# Designing a minibinder against a Streptomyces NAD-dependent dehydratase

Target sequence: MSTAAVHGRGPFRGVRPGEAPVAPVSATSRSRAAAERHVLDAGGLVLRPHLVHGEGDRWVVPGLVGLLRELSATVSGCEALQSMIDVGTLGRAVVAAALSPRHGPGAHYVAHPDPVPASELLAAVCERVERPGAGAAVDVATAHARAAGSPRALHHLGMLTVDHWFADDGFWKDLDCSPGEGFAGTFARSAPWYRSYLATGE

Starting binder: GSERWLIVVDGGKIKIVPLEKLRKLFGDDDDPKDLLSRFAAHADPNFSNSRELARAARKHFREKGFRDVSIFFGDGFLFIVIPKS

Structure prediction before any mutation:
């Protein structure tokens, strides 16, 4: 594996009209920036999911469970809204966008139109995946203090406390693609996968 | 024949570009596999279920009549190639 592959060494960086020079700072980040610029210069469409849940998610929900285990409690007073999408629905959106003759240029955020309240996310995790402690709850300030020595826990606590959601911009209507039933229904179906994954310690 | 598409995911982004338009930037002699090999193949932690995405996308492509869709992973990118009809 080599990060040096981004510095003009391959056809992505070969001499073509419109290719911009790549400044050497970080090979990995420059390779990604150069590839993105080539895609956008070709008139490509960029889809930007935020939190992707469902089968195979080893970070979003499992990280939240890790936070709750570390606290031995859930967190009260979490009012952030998060844009989310299940992996199956994201797959349908990718295909619809790829096959659509009418997709818009540039970048689009892709999420279910209904952002998920942190309180609903935590309640679903506790109900369907894993319930930490004997019903204990701590407030956000206490959770921050207890998580201070754990960068991963702080990251997932931020997921519960800092808004990150997108207004509906007509993406699903323009693609004639259903966003599906949303978080509650799709999470219920994927909960057994999460339980199995967490039980094996994977 | 039908167009080939290259779909690129970078840091949780998915990019859809007709392969023919991308060739104008790199040249007609470039093999798509050679283009894709320049991205290191790493799982993106913020998008940890990219294999499940590929499976879902392949199923839906098949339902739309596209049988030989190739899907590749590289350095936080998902590449999808749709063969010519």
């Amino acid at each position: 594996m080599s990060t040096a592959a981004v510095h003009g060494r391959g056809p992505f960086r070969g001499v073509r009209p419109g290719e911009a020079p790549v400044a050497p700072v970080s090979a990995t980040s420059r390779s990604r920036a150069a590839a993105e610029r080539h895609v956008l210069d070709a008139g490509g469409l960029v889809l930007r999911p935020h939190l992707v849940h469902g089968e195979g998610d080893r970070w979003v929900v499992p990280g939240l469970v890790g936070l709750l285990r570390e606290l031995s409690a859930t967190v009260s007073g979490c009012e952030a809204l998060q844009s989310m999408i299940d992996v199956g629905t994201l797959g349908r959106a990718v295909v619809a966008a790829a096959l659509s003759p009418r997709h818009g240029p540039g970048a689009h955020y892709v999420a279910h139109p209904d952002p998920v309240p942190a309180s609903e996310l935590l309640a679903a995790v506790c109900e369907r995946v894993e319930r930490p402690g004997a019903g204990a709850a701590v407030d956000v300030a206490t959770a921050h203090a207890r998580a201070a020595g754990s960068p991963r826990a702080l990251h997932h606590l931020g997921m519960l406390t800092v808004d990150h959601w997108f207004a509906d911009d007509g993406f699903w209507k323009d693609l004639d693609c259903s966003p599906g039933e949303g978080f509650a229904g799709t999470f219920a179906r994927s909960a057994p996968w999460y339980r199995s994954y967490l039980a094996t310690g994977e | 024949g039908s167009e080939r598409w290259l779909i690129v995911v970078d840091g949780g982004k998915i990019k859809i570009v007709p392969l023919e338009k991308l060739r104008k930037l790199f040249g007609d002699d470039d093999d798509p596999k050679d283009l894709l090999s320049r991205f290191a193949a790493h799982a993106d932690p913020n998008f940890s279920n990219s294999r499940e995405l590929a499976r879902a996308a392949r199923k839906h492509f098949r339902e739309k009549g596209f049988r030989d869709v190739s899907i590749f992973f590289g350095d936080g990118f998902l590449f999808i190639v749709i063969p010519k009809s």

All structures and binding outcomes here are computed predictions, untested by experiment.

## The binder's first two helices

The first design changes His42 to Phe in helix 2, and is expected to be a much weaker binder. The histidine has no steady target contact, and the variant cannot be placed reliably, so the contacts offer no explanation.

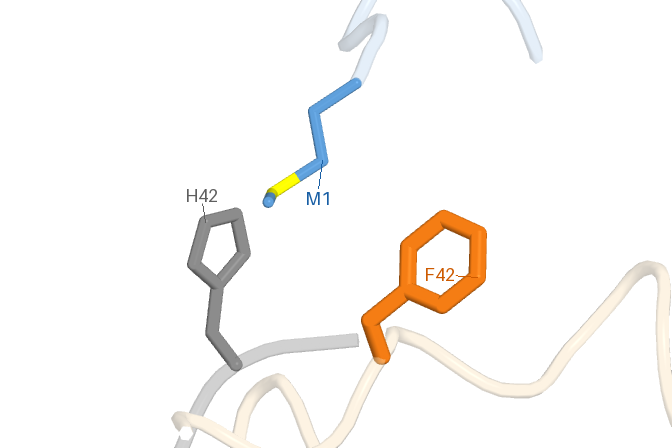
His42 to Phe laid onto the earlier pose near target Met1, with the old side chain gray, the new one orange and target residues blue. Each close-up shows one of several predicted models, with close polar atoms joined by dashes; the discussion ignores those that don't recur across predictions.

Leu25 to Val, in helix 1, is predicted to improve binding. Leucine rests against target His38 and Ala42, whereas valine only grazes His38. The binder shifts and its Phe39 picks up target Val39, so the benefit may come from reseating. This becomes the best design so far.

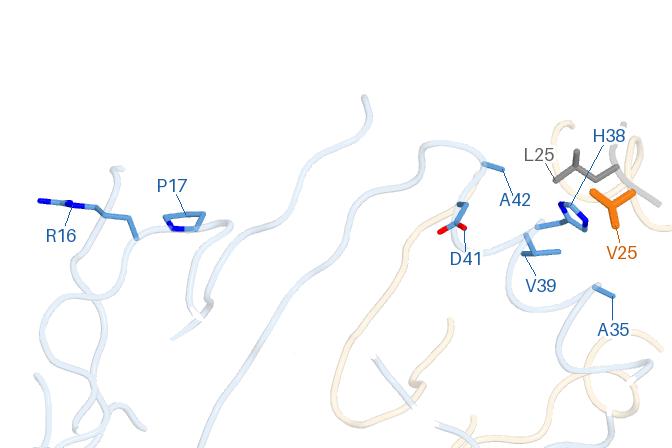
Leu25 to Val, with target Ala35, His38, Val39 and Ala42.

## Helix 2 and the loop that follows

With His42 to Tyr and, in the loop, Asn49 to Gln, the modelled interaction gets much stronger. Histidine only brushes target Thr28; tyrosine lies against Glu36, Arg37 and Leu40 and hydrogen-bonds to Glu36 and the Ala33 backbone. Glutamine keeps asparagine's packing on target Gly56, Asp57 and Val87 and its bond to the Glu55 backbone, adding another to Gly54. Both edits are kept, though this design cannot divide the credit.

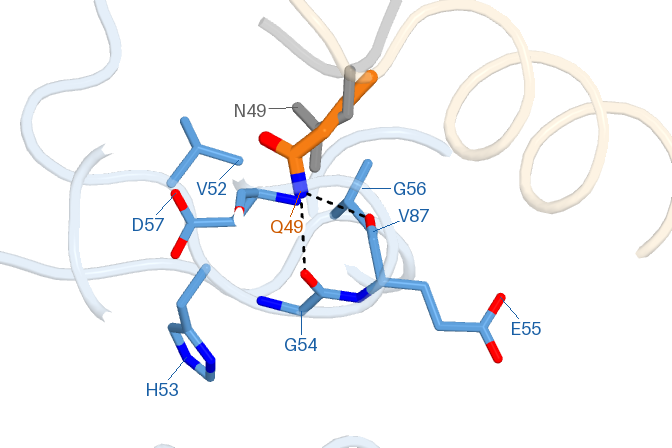
Asn49 to Gln, with target Gly54, Glu55, Gly56, Asp57 and Val87.

Tyr42 to Phe, together with Ala57 to Ile in helix 3, leaves predicted binding about the same. Phenylalanine preserves the ring's packing but loses both hydrogen bonds, while isoleucine engages target Val94 and Val95 more than alanine does. A loss and a gain may cancel, or both may be small. Neither edit is kept.

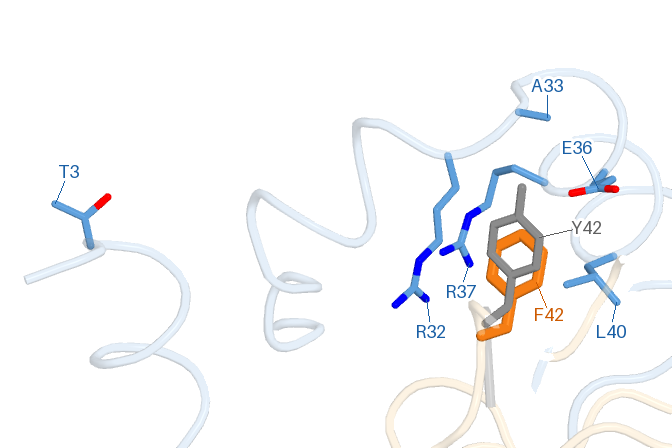
Tyr42 to Phe, with target Ala33, Glu36, Arg37 and Leu40.

Arg38 to Gln, in helix 2, is disfavored by the calculation. Arginine forms a salt bridge with target Glu36, which neutral glutamine does not replace, and binder Tyr42 also loses its bond to that glutamate. The positive charge probably helps secure this patch.

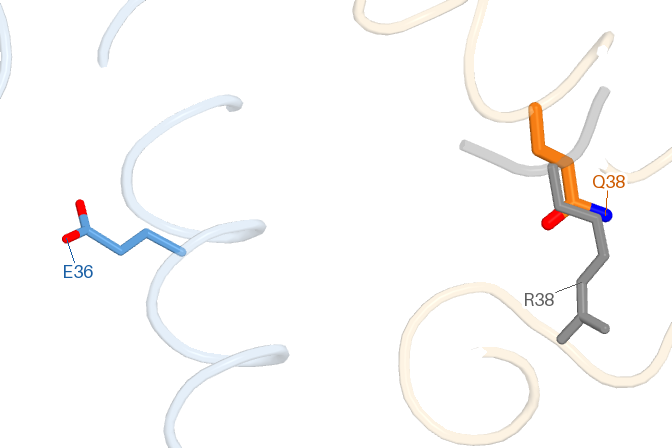
Arg38 to Gln, with target Glu36.

Reverting Gln49 to Asn is predicted to impair binding severely. Glutamine bonds to the backbone of target Gly54 and Glu55; with the shorter amide, no dependable pose emerges. Since asparagine is accommodated alongside binder His42, the extra reach may matter particularly when position 42 carries a larger ring.

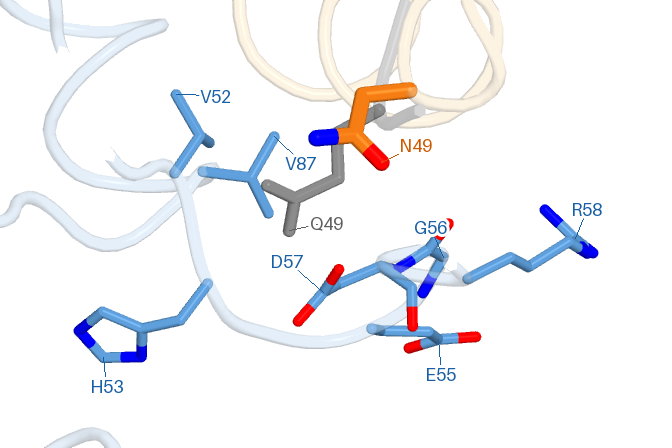
Gln49 to Asn, with target Glu55, Gly56, Asp57 and Val87.

When Arg38 goes to Glu, the modelled interaction gets weaker. The bridge to target Glu36 disappears, and as the binder moves, its Asp10 loses a bridge to target Arg37. Neutral and acidic replacements both fall short, suggesting that the missing positive charge is the common cause.

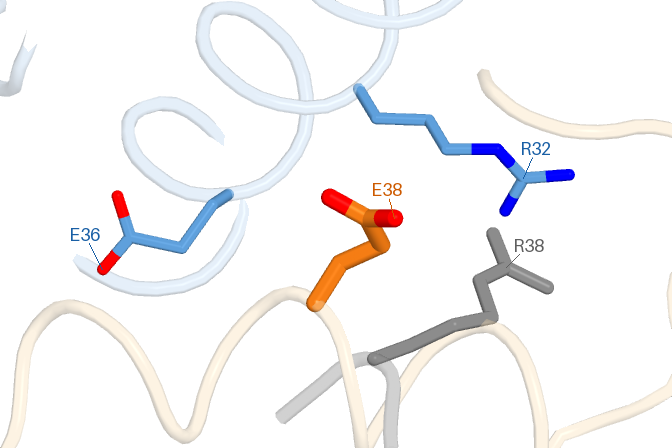
Arg38 to Glu, with target Arg32 and Glu36.

The design combining Tyr42 to Leu with Gln49 to Met is expected to be a far weaker binder. Leucine abandons tyrosine's patch and only skims target Ser31 and Arg32. Methionine still fits against the target's Gly54–Asp57 loop, but lacks an amide to bond with its backbone. Either loss could be responsible.

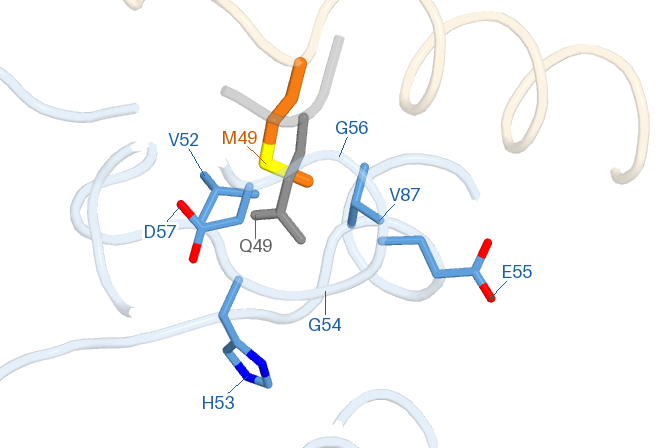
Gln49 to Met, with target Val52, Gly54, Gly56, Asp57 and Val87.

## Across the helical face

Phe26 to Glu in helix 1, paired with Phe61 to Tyr in helix 3, is strongly disfavored by the calculation. Phe26 covers target Ala35, Glu36 and Val39, whereas glutamate finds no lasting partner. At position 61, tyrosine keeps target Val95 but loses Leu99, and the pose shifts. Both edits make nonpolar contact sites more polar, and their costs cannot be separated.

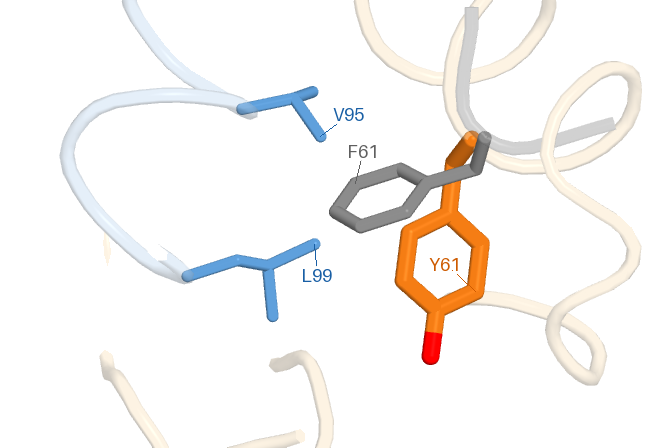
Phe61 to Tyr, with target Val95 and Leu99.

Ala57 to Val is predicted to improve binding. Alanine scarcely reaches target Gly91 and Val95, while valine sits against both and Val94. Its branch probably fills space left open by the glycine, consistent with isoleucine also packing here. The binder resettles, bringing its Val25 against target Glu36, and this is now the best design so far.

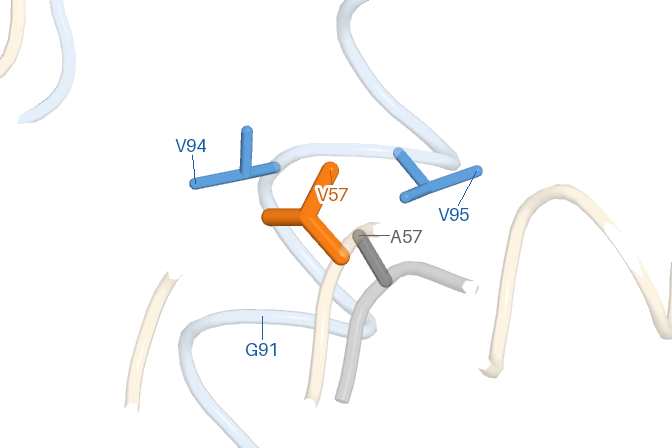
Ala57 to Val, with target Gly91, Val94 and Val95.

One helical turn away, Leu53 to Met makes the modelled interaction much weaker. Leucine touches target Val87 and Leu90, but methionine holds only Leu90. The pose changes and binder Arg55 loses its salt bridge to target Glu55. Leucine's branched shape seems to matter beyond simple hydrophobicity.

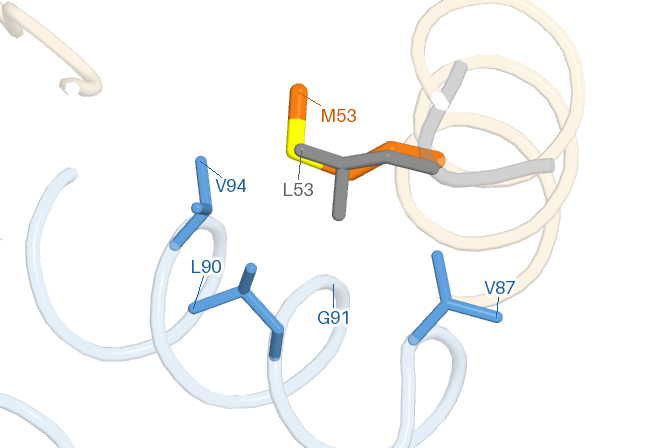
Leu53 to Met, with target Val87, Leu90, Gly91 and Val94.

Lys33 to Phe, in helix 2, is predicted to impair binding. Neither side chain contacts the target consistently. The binder shifts, its Ile14 trading target Pro49 for Val94, but the contacts give no clear reason for the decline.

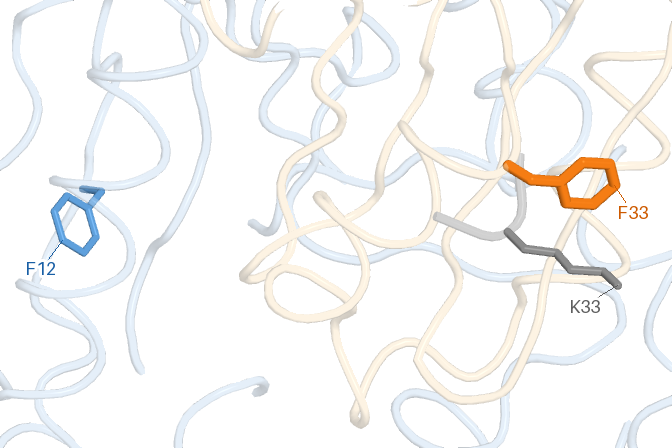
Lys33 to Phe, with target Phe12.

## Strand 2 and neighboring contacts

Changing Lys15 to Tyr in strand 2 gives what is expected to be a much weaker binder. Lysine, despite lying near the like charge of target Arg37, bridges to Asp41 and rests on Val46. Tyrosine keeps Val46 and adds Glu36 and Val39, but gives up the bridge. The binder moves and its Trp5 leaves target Leu99, so the charge pair may help hold the alignment.

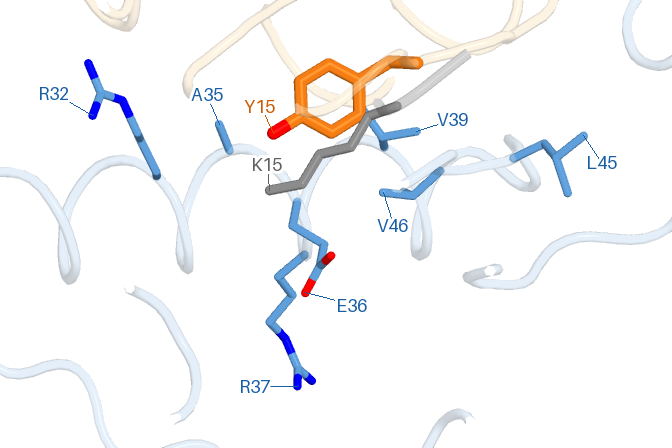
Lys15 to Tyr, with target Glu36, Arg37, Val39 and Val46.

Val25 to Glu, back in helix 1, is heavily disfavored by the calculation. Valine nestles against target Ala35, Glu36 and Val39; glutamate just grazes Val39, and binder Phe26 loses target Glu36 as the pose shifts. An acid is probably ill suited to a largely nonpolar patch bordered by another acid.

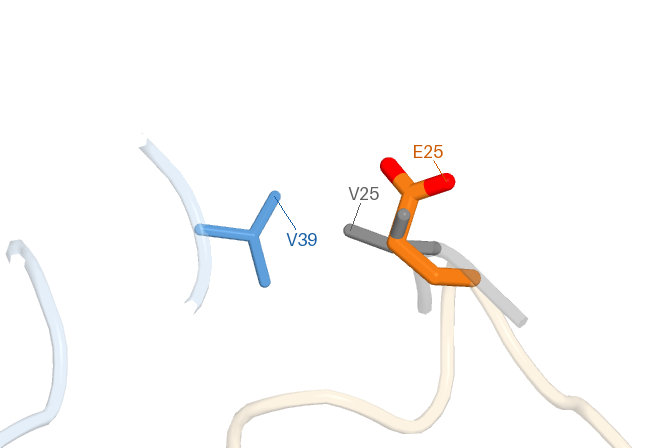
Val25 to Glu beside target Val39, with the old binder laid onto the new pose.

With Gly12 to Asn, in the loop before strand 2, plus Lys15 to Tyr, the modelled interaction gets far weaker. Asparagine packs against target Pro49, which glycine only brushes. Tyrosine again exchanges the bridge to target Asp41 for packing, and binder Trp5 loses target Ala98 and Leu99. The asparagine does not rescue the tyrosine edit.

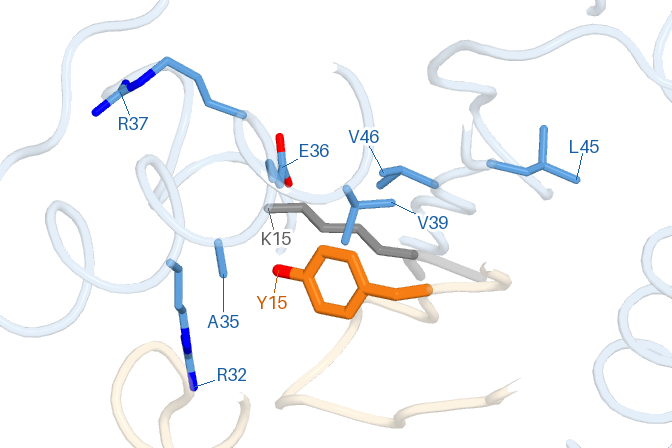
Lys15 to Tyr in the Asn12 design, with target Ala35, Glu36, Val39 and Val46.

Lys13 to Thr in strand 2, combined with Lys15 to Tyr, is predicted to impair binding greatly. Lys13 lies on target Val46, which the shorter threonine hardly reaches, and tyrosine once more forfeits the bridge to target Asp41. Because Tyr15 alone is so costly, threonine's own effect remains unclear.

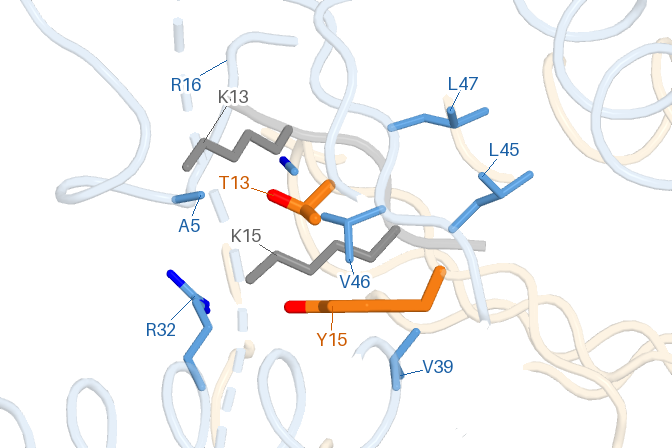
Lys13 to Thr and Lys15 to Tyr, with target Val39, Leu45, Val46 and Leu47.

## What the target asks of a binder

The best design overall carries Leu25 to Val, His42 to Tyr, Asn49 to Gln and Ala57 to Val. It has a confidently modelled interface and is expected to be a much stronger binder than the start.

Final binder: GSERWLIVVDGGKIKIVPLEKLRKVFGDDDDPKDLLSRFAAYADPNFSQSRELARAVRKHFREKGFRDVSIFFGDGFLFIVIPKS

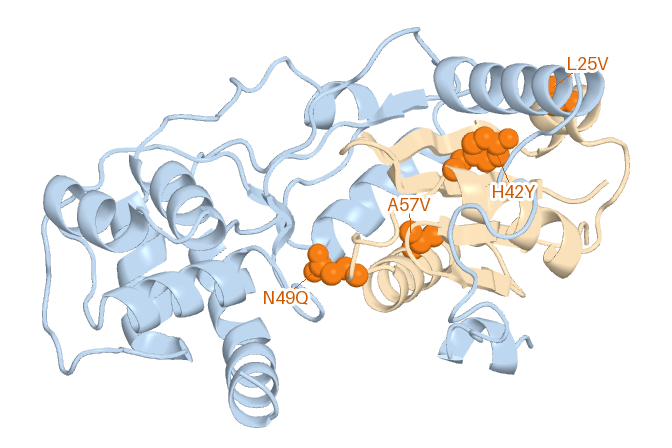
The final complex, with the target pale blue, the binder pale orange and side chains that differ from the start as orange spheres.

The favored models pair the backbone of binder Ile14 and Ile16 with target Leu47 and Leu45. Beside this strand pairing, binder Trp5, Leu53, Val57 and Phe61 cover the target's nonpolar helix from Val87 to Leu99, with branched side chains preferred at 53 and 57.

Along the target helix bearing Glu36, the predictions favor a small hydrophobe at binder position 25, with Phe26 beside it, and an aromatic ring at 42, where the value of tyrosine's hydroxyl is unresolved. That ring should be accompanied by Gln49, whose long amide reaches the target backbone at Glu55. Positive charges at binder positions 15 and 38 are favored opposite target Asp41 and Glu36.

The calculations argue against removing those charges, putting an acid at 25, shortening Gln49, or introducing methionine at 53 or phenylalanine at 33. Added packing is not enough by itself, as Tyr15 shows: it touches more of the target than lysine, yet is consistently disfavored.